# A nanobody interface on an actinomycete polyketide cyclase/dehydrase protein

The surface covered by the nanobody comprised a patch of β-strands, with aromatic and charged side chains, and a neighbouring helix and loop near the N-terminus. It belonged to an Actinomycetes protein of the polyketide cyclase/dehydrase and lipid transport family, possibly represented by a single domain. All structures and binding effects described here were computed, and none was tested by experiment.

Target sequence: MVSTLADALPAAEFTEFHDIVIDAPAADVWAALSATTWADLWLTRPLVILRGLRPAKPDTTRGLLEGGPVVPLYREPGRYIAGGRIARPWKPRPELGPAVATLDDLAAPVTGSWLKYGMDFRLHDLPGGRTRLSTFTLCQPTDEAARRAFGRYWRLIRPFSGLIRRDILHAVARRVQMSLGPGSHPVR

Starting nanobody: QVQLQESGGGTVQPGGSLKLSCSAAPERSSGILIMGWFRQAPGQEREFVAGIKKVGGKTYYADSVKGRFTISRDNAMNAVYLQMNSVKAEDTAVYYCAAIDTYSDDFDEDDFDYWGQGTQVTVSS

Folding the sequences together gives this model.
């Protein structure tokens, strides 16, 4: 049974990795990550909306994997979450492929020219009561036609995808700081 | 905490072959994105030998082993292998498996957070 996004998409050609160190224990970071919604993304929210990745009905209580471009596929509470989807995102109106509910579904062979893609979040314990929160985006075309079509699209959107990922990480960090109160604020 | 276990070390004649294996305990290994091999001969600094990325399978080699050593992995078992062919006396060293849970194109020793205990490879006639 596949338990990580990297194991589900081992041949992903288009990837990006981002992380941030948060001055708080993993439990606090996990709570903040679980509570973060797409409404918390100030910098890149218009980019998500323009791509048609907006949730069908915005809800400030919905998590990042439930109201955005992917669906939840796997969760290890306190440690790891992953979401993914099969689609043709390079189209002006993205075409949805076969539905997936698990990482095994994402990993399974699929007929036709599609992109299998996903993003995950992982918490890494650091010394001093700190946590590294990382996010890995993986995009695996199913054939050469999809690879070429998505490759052209990826070159255009990669800077914006990176901004969205950084915006997410900072939103989680801000939520941790609000939960800890003024005395824990990292500003000097 | 990731724990790495090496195996396959031993004595081999010059020109011979040997295969090293390294496995990570499955309960904490799911976050590993890069694994590799380092070696340290007596009186020398530990040096990079080969590395592999979990996603895409891209491999990297030190110049001294290119064409002779092959790194590979088994995603299903979270294991990495080092096939050593055409070994030379200079390949005698303790070989260490190493891993990290970040994603980078650099294979600097200081970037690896998890290390095995090492396995001895001795090339002698």
């Amino acid at each position: 049974m596949v338990s990580t996004l990297a194991d589900a998409l081992p041949a992903a050609e288009f990837t990006e990795f981002h992380d941030i160190v948060i001055d708080a224990p993993a439990a606090d970071v996990w709570a903040a990550l679980s509570a973060t919604t797409w409404a918390d993304l100030w910098l890149t929210r218009p980019l998500v909306i323009l791509r048609g990745l907006r949730p069908a009905k915005p809800d400030t209580t919905r998590g990042l994997l439930e109201g955005g471009p992917v669906v939840p596929l796997y969760r290890e509470p306190g440690r790891y979450i992953a979401g993914g989807r099969i689609a043709r995102p390079w189209k002006p109106r993205p075409e949805l492929g076969p539905a997936v509910a698990t990482l095994d579904d994402l990993a399974a062979p699929v007929t036709g020219s599609w992109l299998k893609y996903g993003m995950d979040f992982r918490l890494h314990d650091l010394p001093g009561g700190r946590t590294r929160l990382s996010t890995f985006t993986l995009c695996q075309p199913t054939d050469e036609a999809a690879r070429r079509a998505f490759g052209r699209y990826w070159r255009l959107i990669r800077p914006f995808s990176g901004l969205i990922r950084r915006d997410i990480l900072h939103a989680v960090a801000r939520r941790v700081q609000m939960s800890l109160g003024p005395g824990s604020h990292p500003v000097r | 905490q990731v724990q790495l276990q090496e195996s396959g070390g031993g004595t081999v004649q010059p020109g011979g072959s040997l295969k090293l294996s390294c496995s990570a305990a499955p309960e904490r290994s799911s976050g590993i994105l890069i694994m590799g091999w380092f070696r340290q001969a007596p009186g020398q600094e530990r040096e990079f030998v080969a590395g592999i990325k979990k996603v895409g399978g891209k491999t990297y080699y030190a110049d001294s082993v290119k064409g002779r050593f092959t790194i590979s992995r088994d995603n299903a078992m979270n294991a990495v292998y080092l096939q050593m062919n055409s070994v030379k006396a200079e390949d005698t060293a303790v070989y260490y498996c190493a891993a990290i849970d970040t994603y980078s194109d650099d294979f600097d020793e200081d970037d690896f957070d998890y290390w095995g205990q090492g396995t001895q490879v001795t090339v002698s006639s």

Residues were numbered sequentially along each chain, without an antibody numbering scheme. Every mutation was in the binder, and each mutant was built on and compared with the running best, initially the starting nanobody.

## The CDR loops across the strands and helix

The first mutant combined p.Arg28Ile, p.Ser30Ala, p.Gly31Asn and p.Leu33Phe in CDR1. Arg28 had grazed target Arg79, Ser30 had hydrogen-bonded to target Arg122, Gly31 had brushed that same arginine, and Leu33 had rested against target Phe17 and Phe136. Predicted affinity fell sharply. No reliable binding arrangement emerged, and although losing the serine hydroxyl or crowding the phenylalanines might have contributed, no single mutation could be blamed.

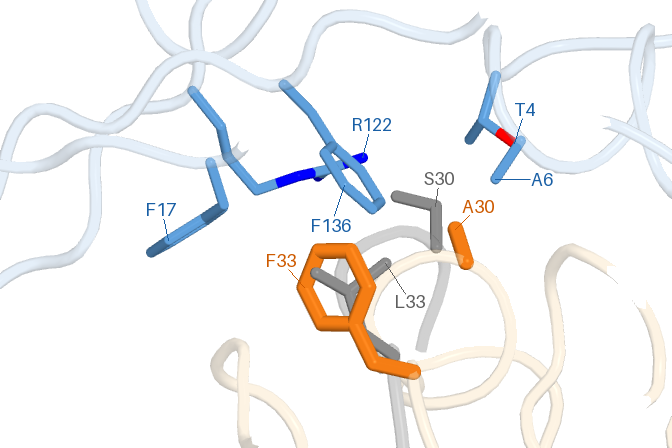
The sites of p.Leu33Phe and p.Ser30Ala near target Phe17, Arg122 and Phe136, with old side chains gray, new ones orange and target residues blue. Here and below, any dashes link polar atoms that lie close in one sampled model; the text goes by what most predictions agree on, which may be fewer bonds.

In the next mutant, p.Leu33Ile was paired with p.Lys54Ile. Leu33 had met the target's phenylalanines, while Lys54 in CDR2 had lain against Ala6 of the target helix and formed a salt bridge with its Asp7. The predicted effect was strongly negative. The binder's position became uncertain, perhaps because isoleucine could not pair with aspartate, though the altered branching at position 33 may also have mattered.

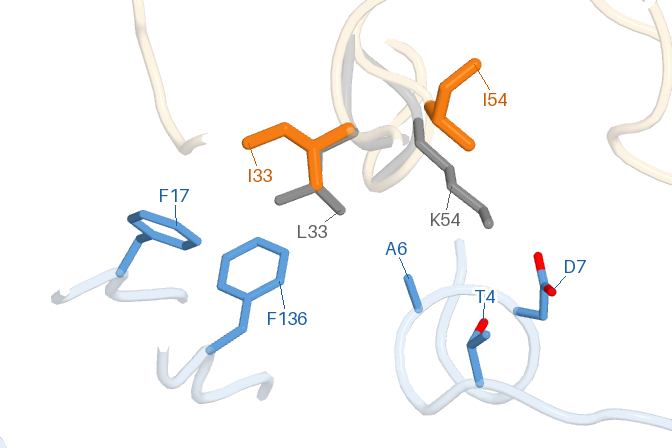
The p.Leu33Ile and p.Lys54Ile mutant laid onto the earlier pose, near target Ala6, Asp7, Phe17 and Phe136.

The single mutation p.Asp101Tyr replaced a CDR3 residue that had packed against and hydrogen-bonded to target His124 and formed a salt bridge with target Arg132. Predicted affinity fell. Tyrosine still leaned on His124 but made neither polar interaction, suggesting that packing alone could not replace a carboxylate here.

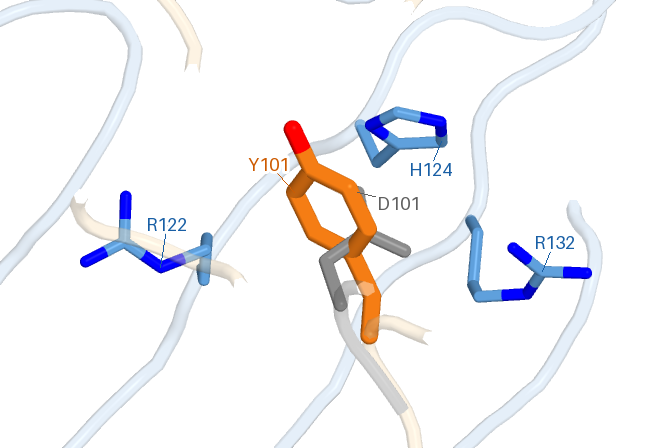
The p.Asp101Tyr site with target Arg122, His124 and Arg132.

Another mutant carried p.Ser30Leu, p.Lys54Phe, p.Val55Thr and p.Asp101Ile. Ser30, Lys54 and Asp101 had made the polar contacts already described, and Val55 had nestled among target Ala6, Ala12, Phe136 and Leu138. A steep fall in predicted affinity followed. The complex could not be modelled with confidence; plausibly, it suffered from losing polar partners while gaining a hydroxyl in a hydrophobic patch.

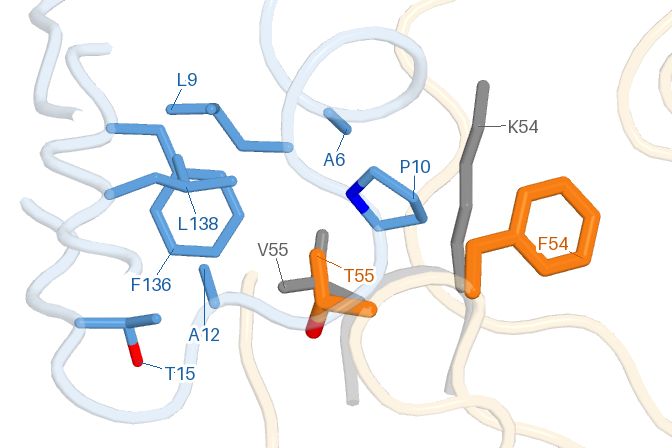
The p.Val55Thr and p.Lys54Phe sites with target residues including Ala6, Ala12, Phe136 and Leu138.

## The aromatic patch and its borders

With p.Tyr103Trp, one aromatic residue replaced another where CDR3 had pressed against target Phe17 and Phe136. The predicted effect was positive, and this mutant became the running best. Tryptophan kept both contacts and added a hydrogen bond to target Thr15, although binder Val55 lost touch with Phe136. The indole probably suited the site by offering a broad hydrophobic face together with a hydrogen-bond donor.

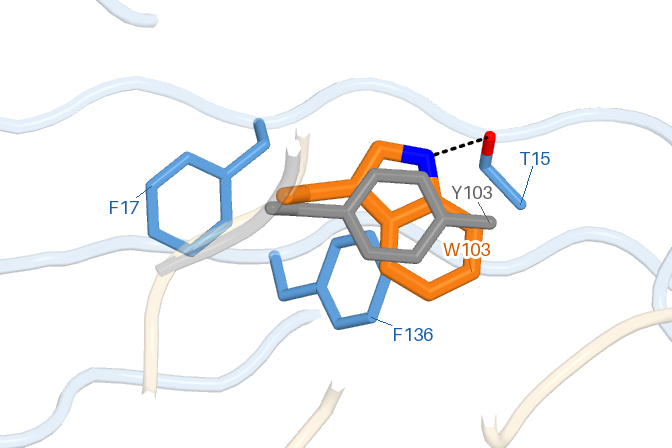
The p.Tyr103Trp site with target Thr15, Phe17 and Phe136.

The mutations p.Ser30Asp, p.Gly31Tyr, p.Gly56Ser and p.Thr102Ile were then introduced together. Ser30 by now only skimmed target Thr4 and Arg122, and Gly31 skimmed Arg122. Gly56 had shared a backbone hydrogen bond with target Pro10, and Thr102 had contacted target Phe17. Predicted affinity dropped far below that of the running best. With no dependable structure for the complex, the cause remained unresolved.

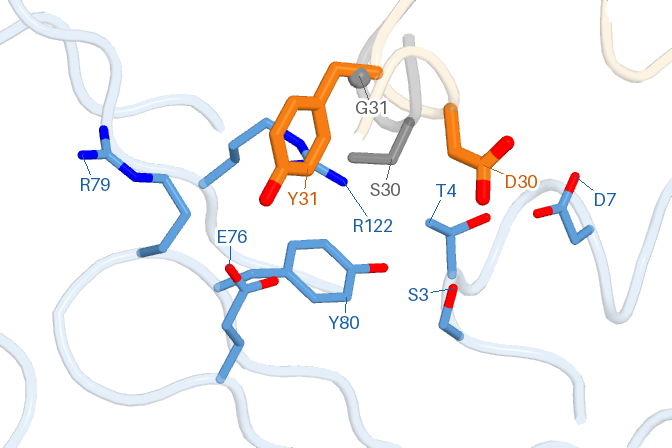
The p.Gly31Tyr and p.Ser30Asp sites laid onto the earlier pose, near target residues including Thr4, Arg79 and Arg122.

The following mutant joined p.Gly56Val, at the backbone link to target Pro10, with p.Ile100Thr, at a residue lacking any persistent target contact. Predicted affinity rose, and both mutations were carried forward. Val56 preserved the hydrogen bond and added packing against target Ala11, Thr100 made no lasting contact, and binder Asp113 gained a salt bridge with target Arg132. Either the added hydrophobic surface or an indirect adjustment of CDR3 could have helped.

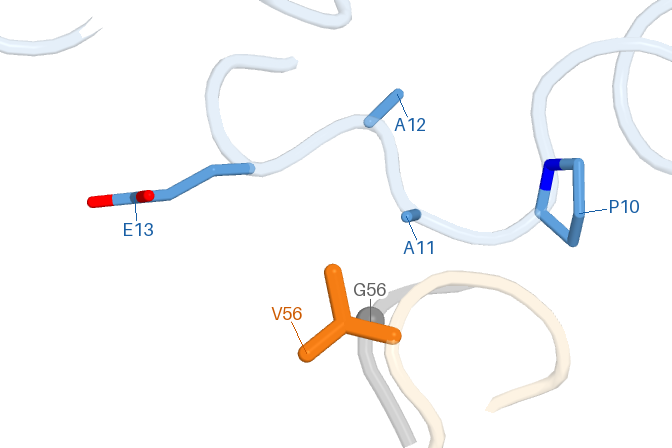
The p.Gly56Val site beside target Pro10, Ala11, Ala12 and Glu13.

On its own, p.Leu33Pro altered the leucine lying against target Phe17 and Phe136. Its predicted effect was severely negative. No convincing placement of the binder was found. Proline is shorter than leucine and constrains the backbone, so it may have both removed packing and distorted CDR1.

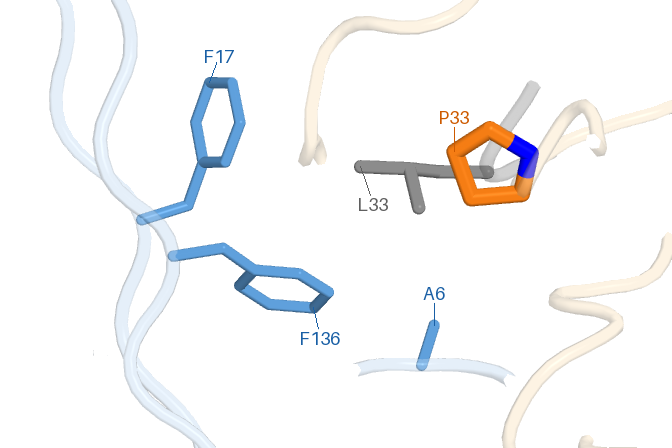
The p.Leu33Pro mutant laid onto the earlier pose, with target Ala6, Phe17 and Phe136.

A broader change combined p.Ser30Gly, p.Gly31Glu, p.Leu33Gln and p.Trp103Phe. Ser30 and Gly31 had made only glancing contacts, whereas Leu33 and Trp103 had covered the target's phenylalanines, with Trp103 also bonding to target Thr15. Predicted affinity fell heavily. The binding mode was left undefined. Glutamine would bring polarity to the aromatic patch and phenylalanine could not bond to Thr15, but these possible costs were not separated.

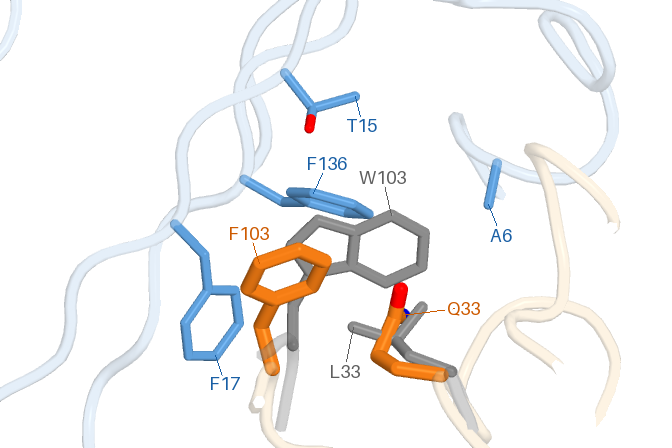
The p.Trp103Phe and p.Leu33Gln sites laid onto the earlier pose, with target Ala6, Thr15, Phe17 and Phe136.

## The charged strand residues and surrounding contacts

The mutation p.Gly31Thr added a side chain where the binder had just reached target Arg122. Predicted affinity was essentially unchanged, so glycine stayed. Threonine packed against the arginine, but this peripheral contact apparently brought no net benefit.

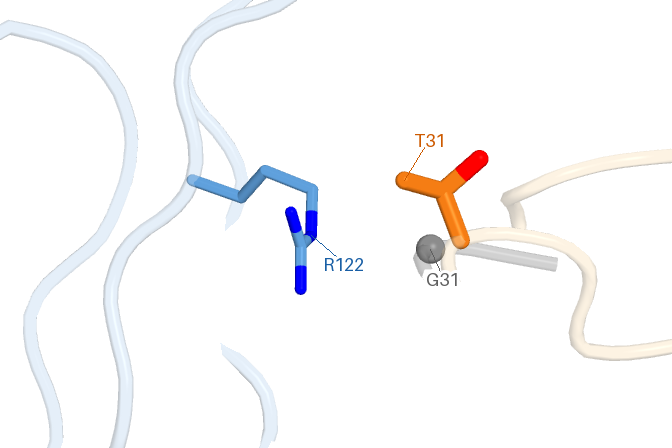
The p.Gly31Thr site beside target Arg122.

In CDR3, p.Thr102Arg replaced a short residue resting on target Phe17. Predicted affinity rose, giving a new running best. Arginine retained that contact, packed against target Arg132 and formed a salt bridge with target Asp19, which presumably outweighed repulsion between the arginines. Elsewhere, binder Asp101 gained packing against target Arg122, and binder Asp113 and Tyr114 against target His124, while binder Leu33 lost contact with Phe17.

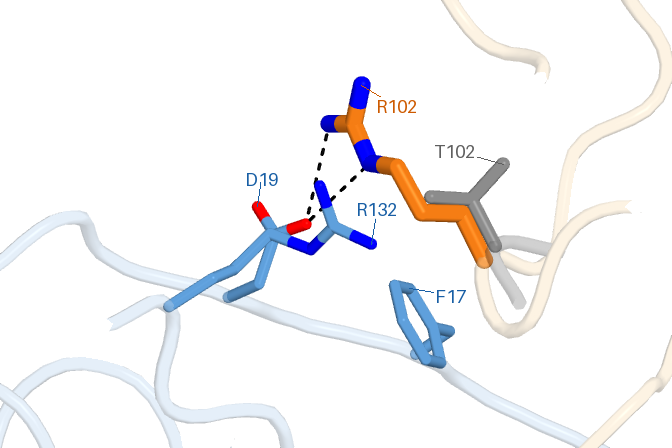
The p.Thr102Arg site with target Phe17, Asp19 and Arg132.

Nearby, p.Ser104Ile changed a residue that had no regular partner on the target. The predicted effect was neutral, and the mutation was not kept. Isoleucine found no partner either, which likely left its extra hydrophobic surface unused.

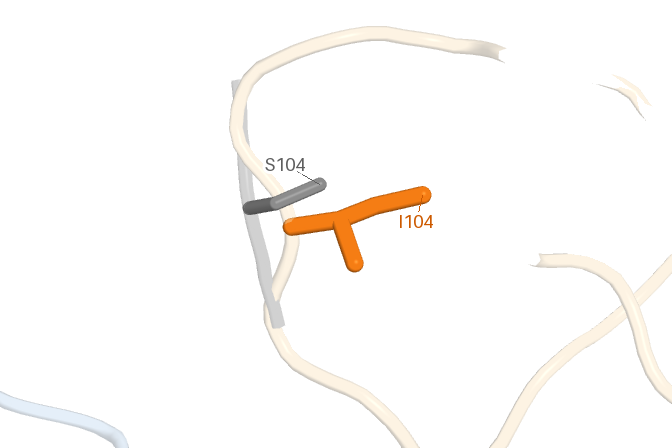
The p.Ser104Ile site, with no target residue close enough to be drawn.

One mutant spanned all three CDRs with p.Leu33His, p.Lys54Gly, p.Arg102Lys and p.Tyr114His. Leu33 had touched target Phe136, Lys54 target Ala6 and Asp7, Arg102 target Phe17, Asp19 and Arg132, and Tyr114 target His124. The predicted effect was markedly negative. No trustworthy arrangement of the chains resulted. Removal of the Lys54 side chain was one plausible cause, confounded by the accompanying changes.

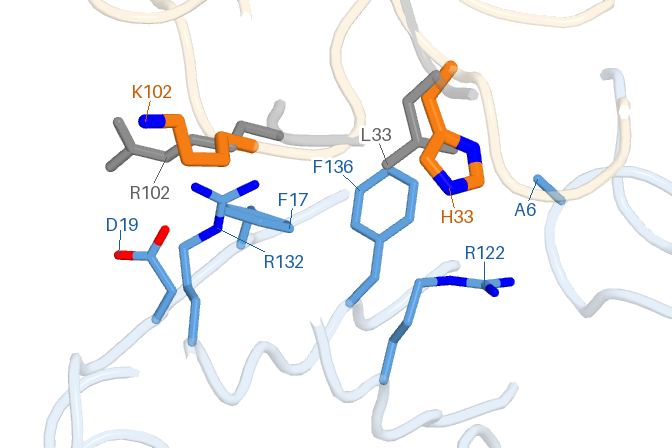
The p.Arg102Lys and p.Leu33His sites laid onto the earlier pose, near target residues including Phe17, Asp19, Arg132 and Phe136.

Next, p.Lys54Ile appeared alone, replacing the lysine that had contacted target Ala6 and paired with target Asp7. Predicted affinity plunged. The binder again lacked a well-defined position, and this time one mutation was sufficient. Every replacement tried here had removed the positive charge, consistent with the salt bridge anchoring CDR2 to the helix.

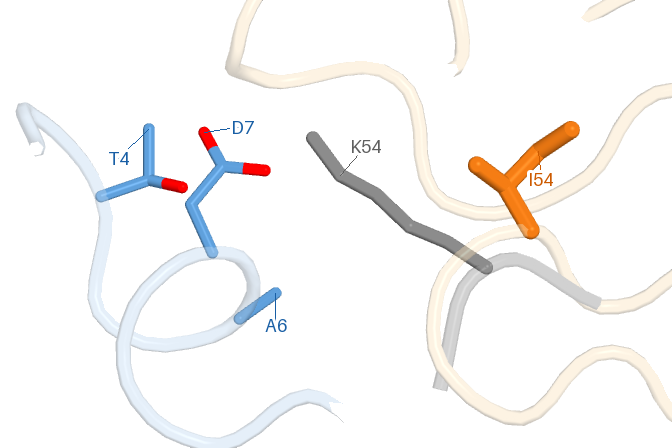
The p.Lys54Ile mutant laid onto the earlier pose, with target Thr4, Ala6 and Asp7.

With p.Arg102Trp, an aromatic ring replaced the side chain that had lain against target Phe17 and Arg132 and paired with target Asp19. There was a large fall in predicted affinity. Tryptophan kept the packing and removed the like-charge pairing, but lost the salt bridge. Packing by binder Asp101 on target Arg122, and by binder Asp113 and Tyr114 on target His124, also disappeared. The link to Asp19 therefore seemed to help seat the whole loop.

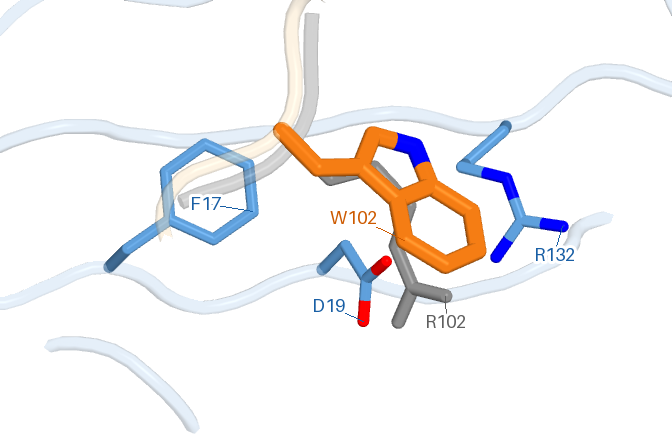
The p.Arg102Trp site with target Phe17, Asp19 and Arg132.

A further mutant contained p.Ser29Ala, p.Asp101Glu, p.Asp111Asn and p.Tyr114Trp. Ser29 and Asp111 had lacked stable target contacts. Asp101 had packed against target Arg122 and His124, hydrogen-bonded to His124 and paired with target Arg132, while Tyr114 had rested on His124. The predicted effect was positive, and all four entered the running best. Glu101 kept the Arg122 packing and the hydrogen bond but lost the His124 packing and the salt bridge. Trp114 remained on His124, Ala29 and Asn111 stayed unengaged, and binder Trp103 gained packing against target Thr15. The contacts did not identify the source of the gain, but suggested that the salt bridge from position 101 was dispensable in this setting.

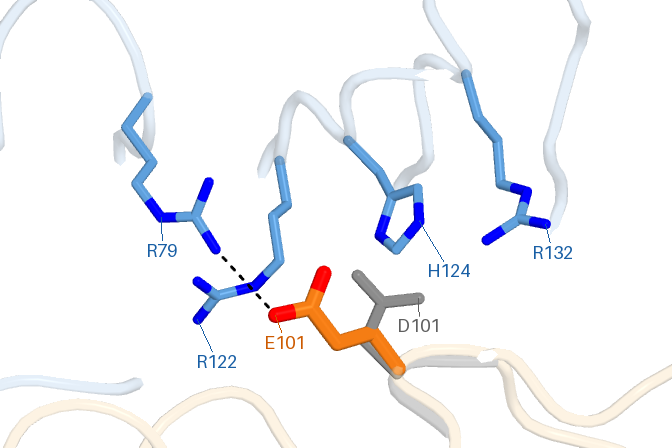
The p.Asp101Glu site with target Arg79, Arg122, His124 and Arg132.

In this background, p.Arg102Lys exchanged the basic residue contacting target Phe17, Asp19 and Arg132 for another. Predicted affinity held level, and arginine was retained. Lysine reproduced the packing, the salt bridge and the proximity to Arg132, implying that length and positive charge mattered more than the guanidinium group itself.

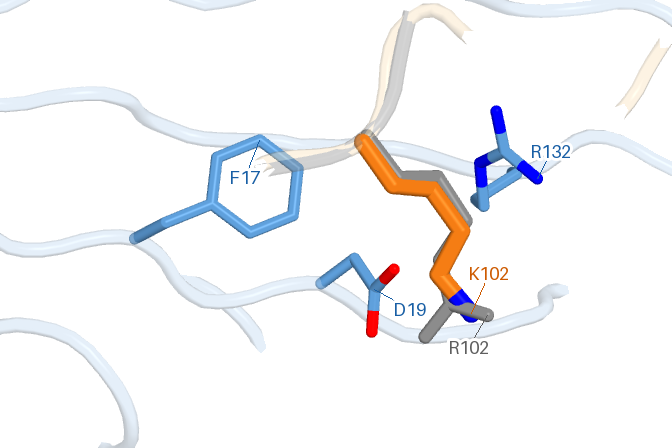
The p.Arg102Lys site with target Phe17, Asp19 and Arg132.

## The assembled interface

The best design overall carried p.Ser29Ala, p.Gly56Val, p.Ile100Thr, p.Asp101Glu, p.Thr102Arg, p.Tyr103Trp, p.Asp111Asn and p.Tyr114Trp. Its predicted affinity was far above that of the starting nanobody, and its interface was modelled with confidence.

Final nanobody: QVQLQESGGGTVQPGGSLKLSCSAAPERASGILIMGWFRQAPGQEREFVAGIKKVVGKTYYADSVKGRFTISRDNAMNAVYLQMNSVKAEDTAVYYCAATERWSDDFDEDNFDWWGQGTQVTVSS

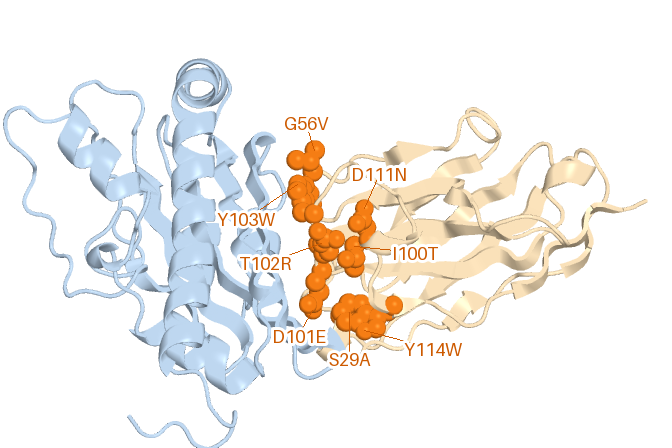
The whole final complex, with the target pale blue, the binder pale orange and side chains differing from the start as orange spheres.

The predictions favored positive charges facing the target's aspartates: binder Lys54 at Asp7, and arginine or lysine at binder position 102 at Asp19. Between them, they favored hydrophobic cover from binder Leu33 on target Phe136, Val55 against target Ala6, Ala12 and Leu138, and Trp103 on target Phe17 and Phe136, where it also bonded to Thr15.

At binder position 101, the preference was for an acidic side chain able to hydrogen-bond to target His124. Binder Asp113, paired with target Arg132, and an aromatic residue at 114 completed that region. Binder Val56 added packing on target Ala11 while keeping the backbone bond to Pro10, although neither it nor Trp114 was assessed alone.

Extra bulk at binder positions 31 and 104 offered no predicted advantage. The changes to avoid, according to the predictions, were proline at position 33 and the exchange of charged side chains at 54, 101 or 102 for hydrophobic or aromatic ones.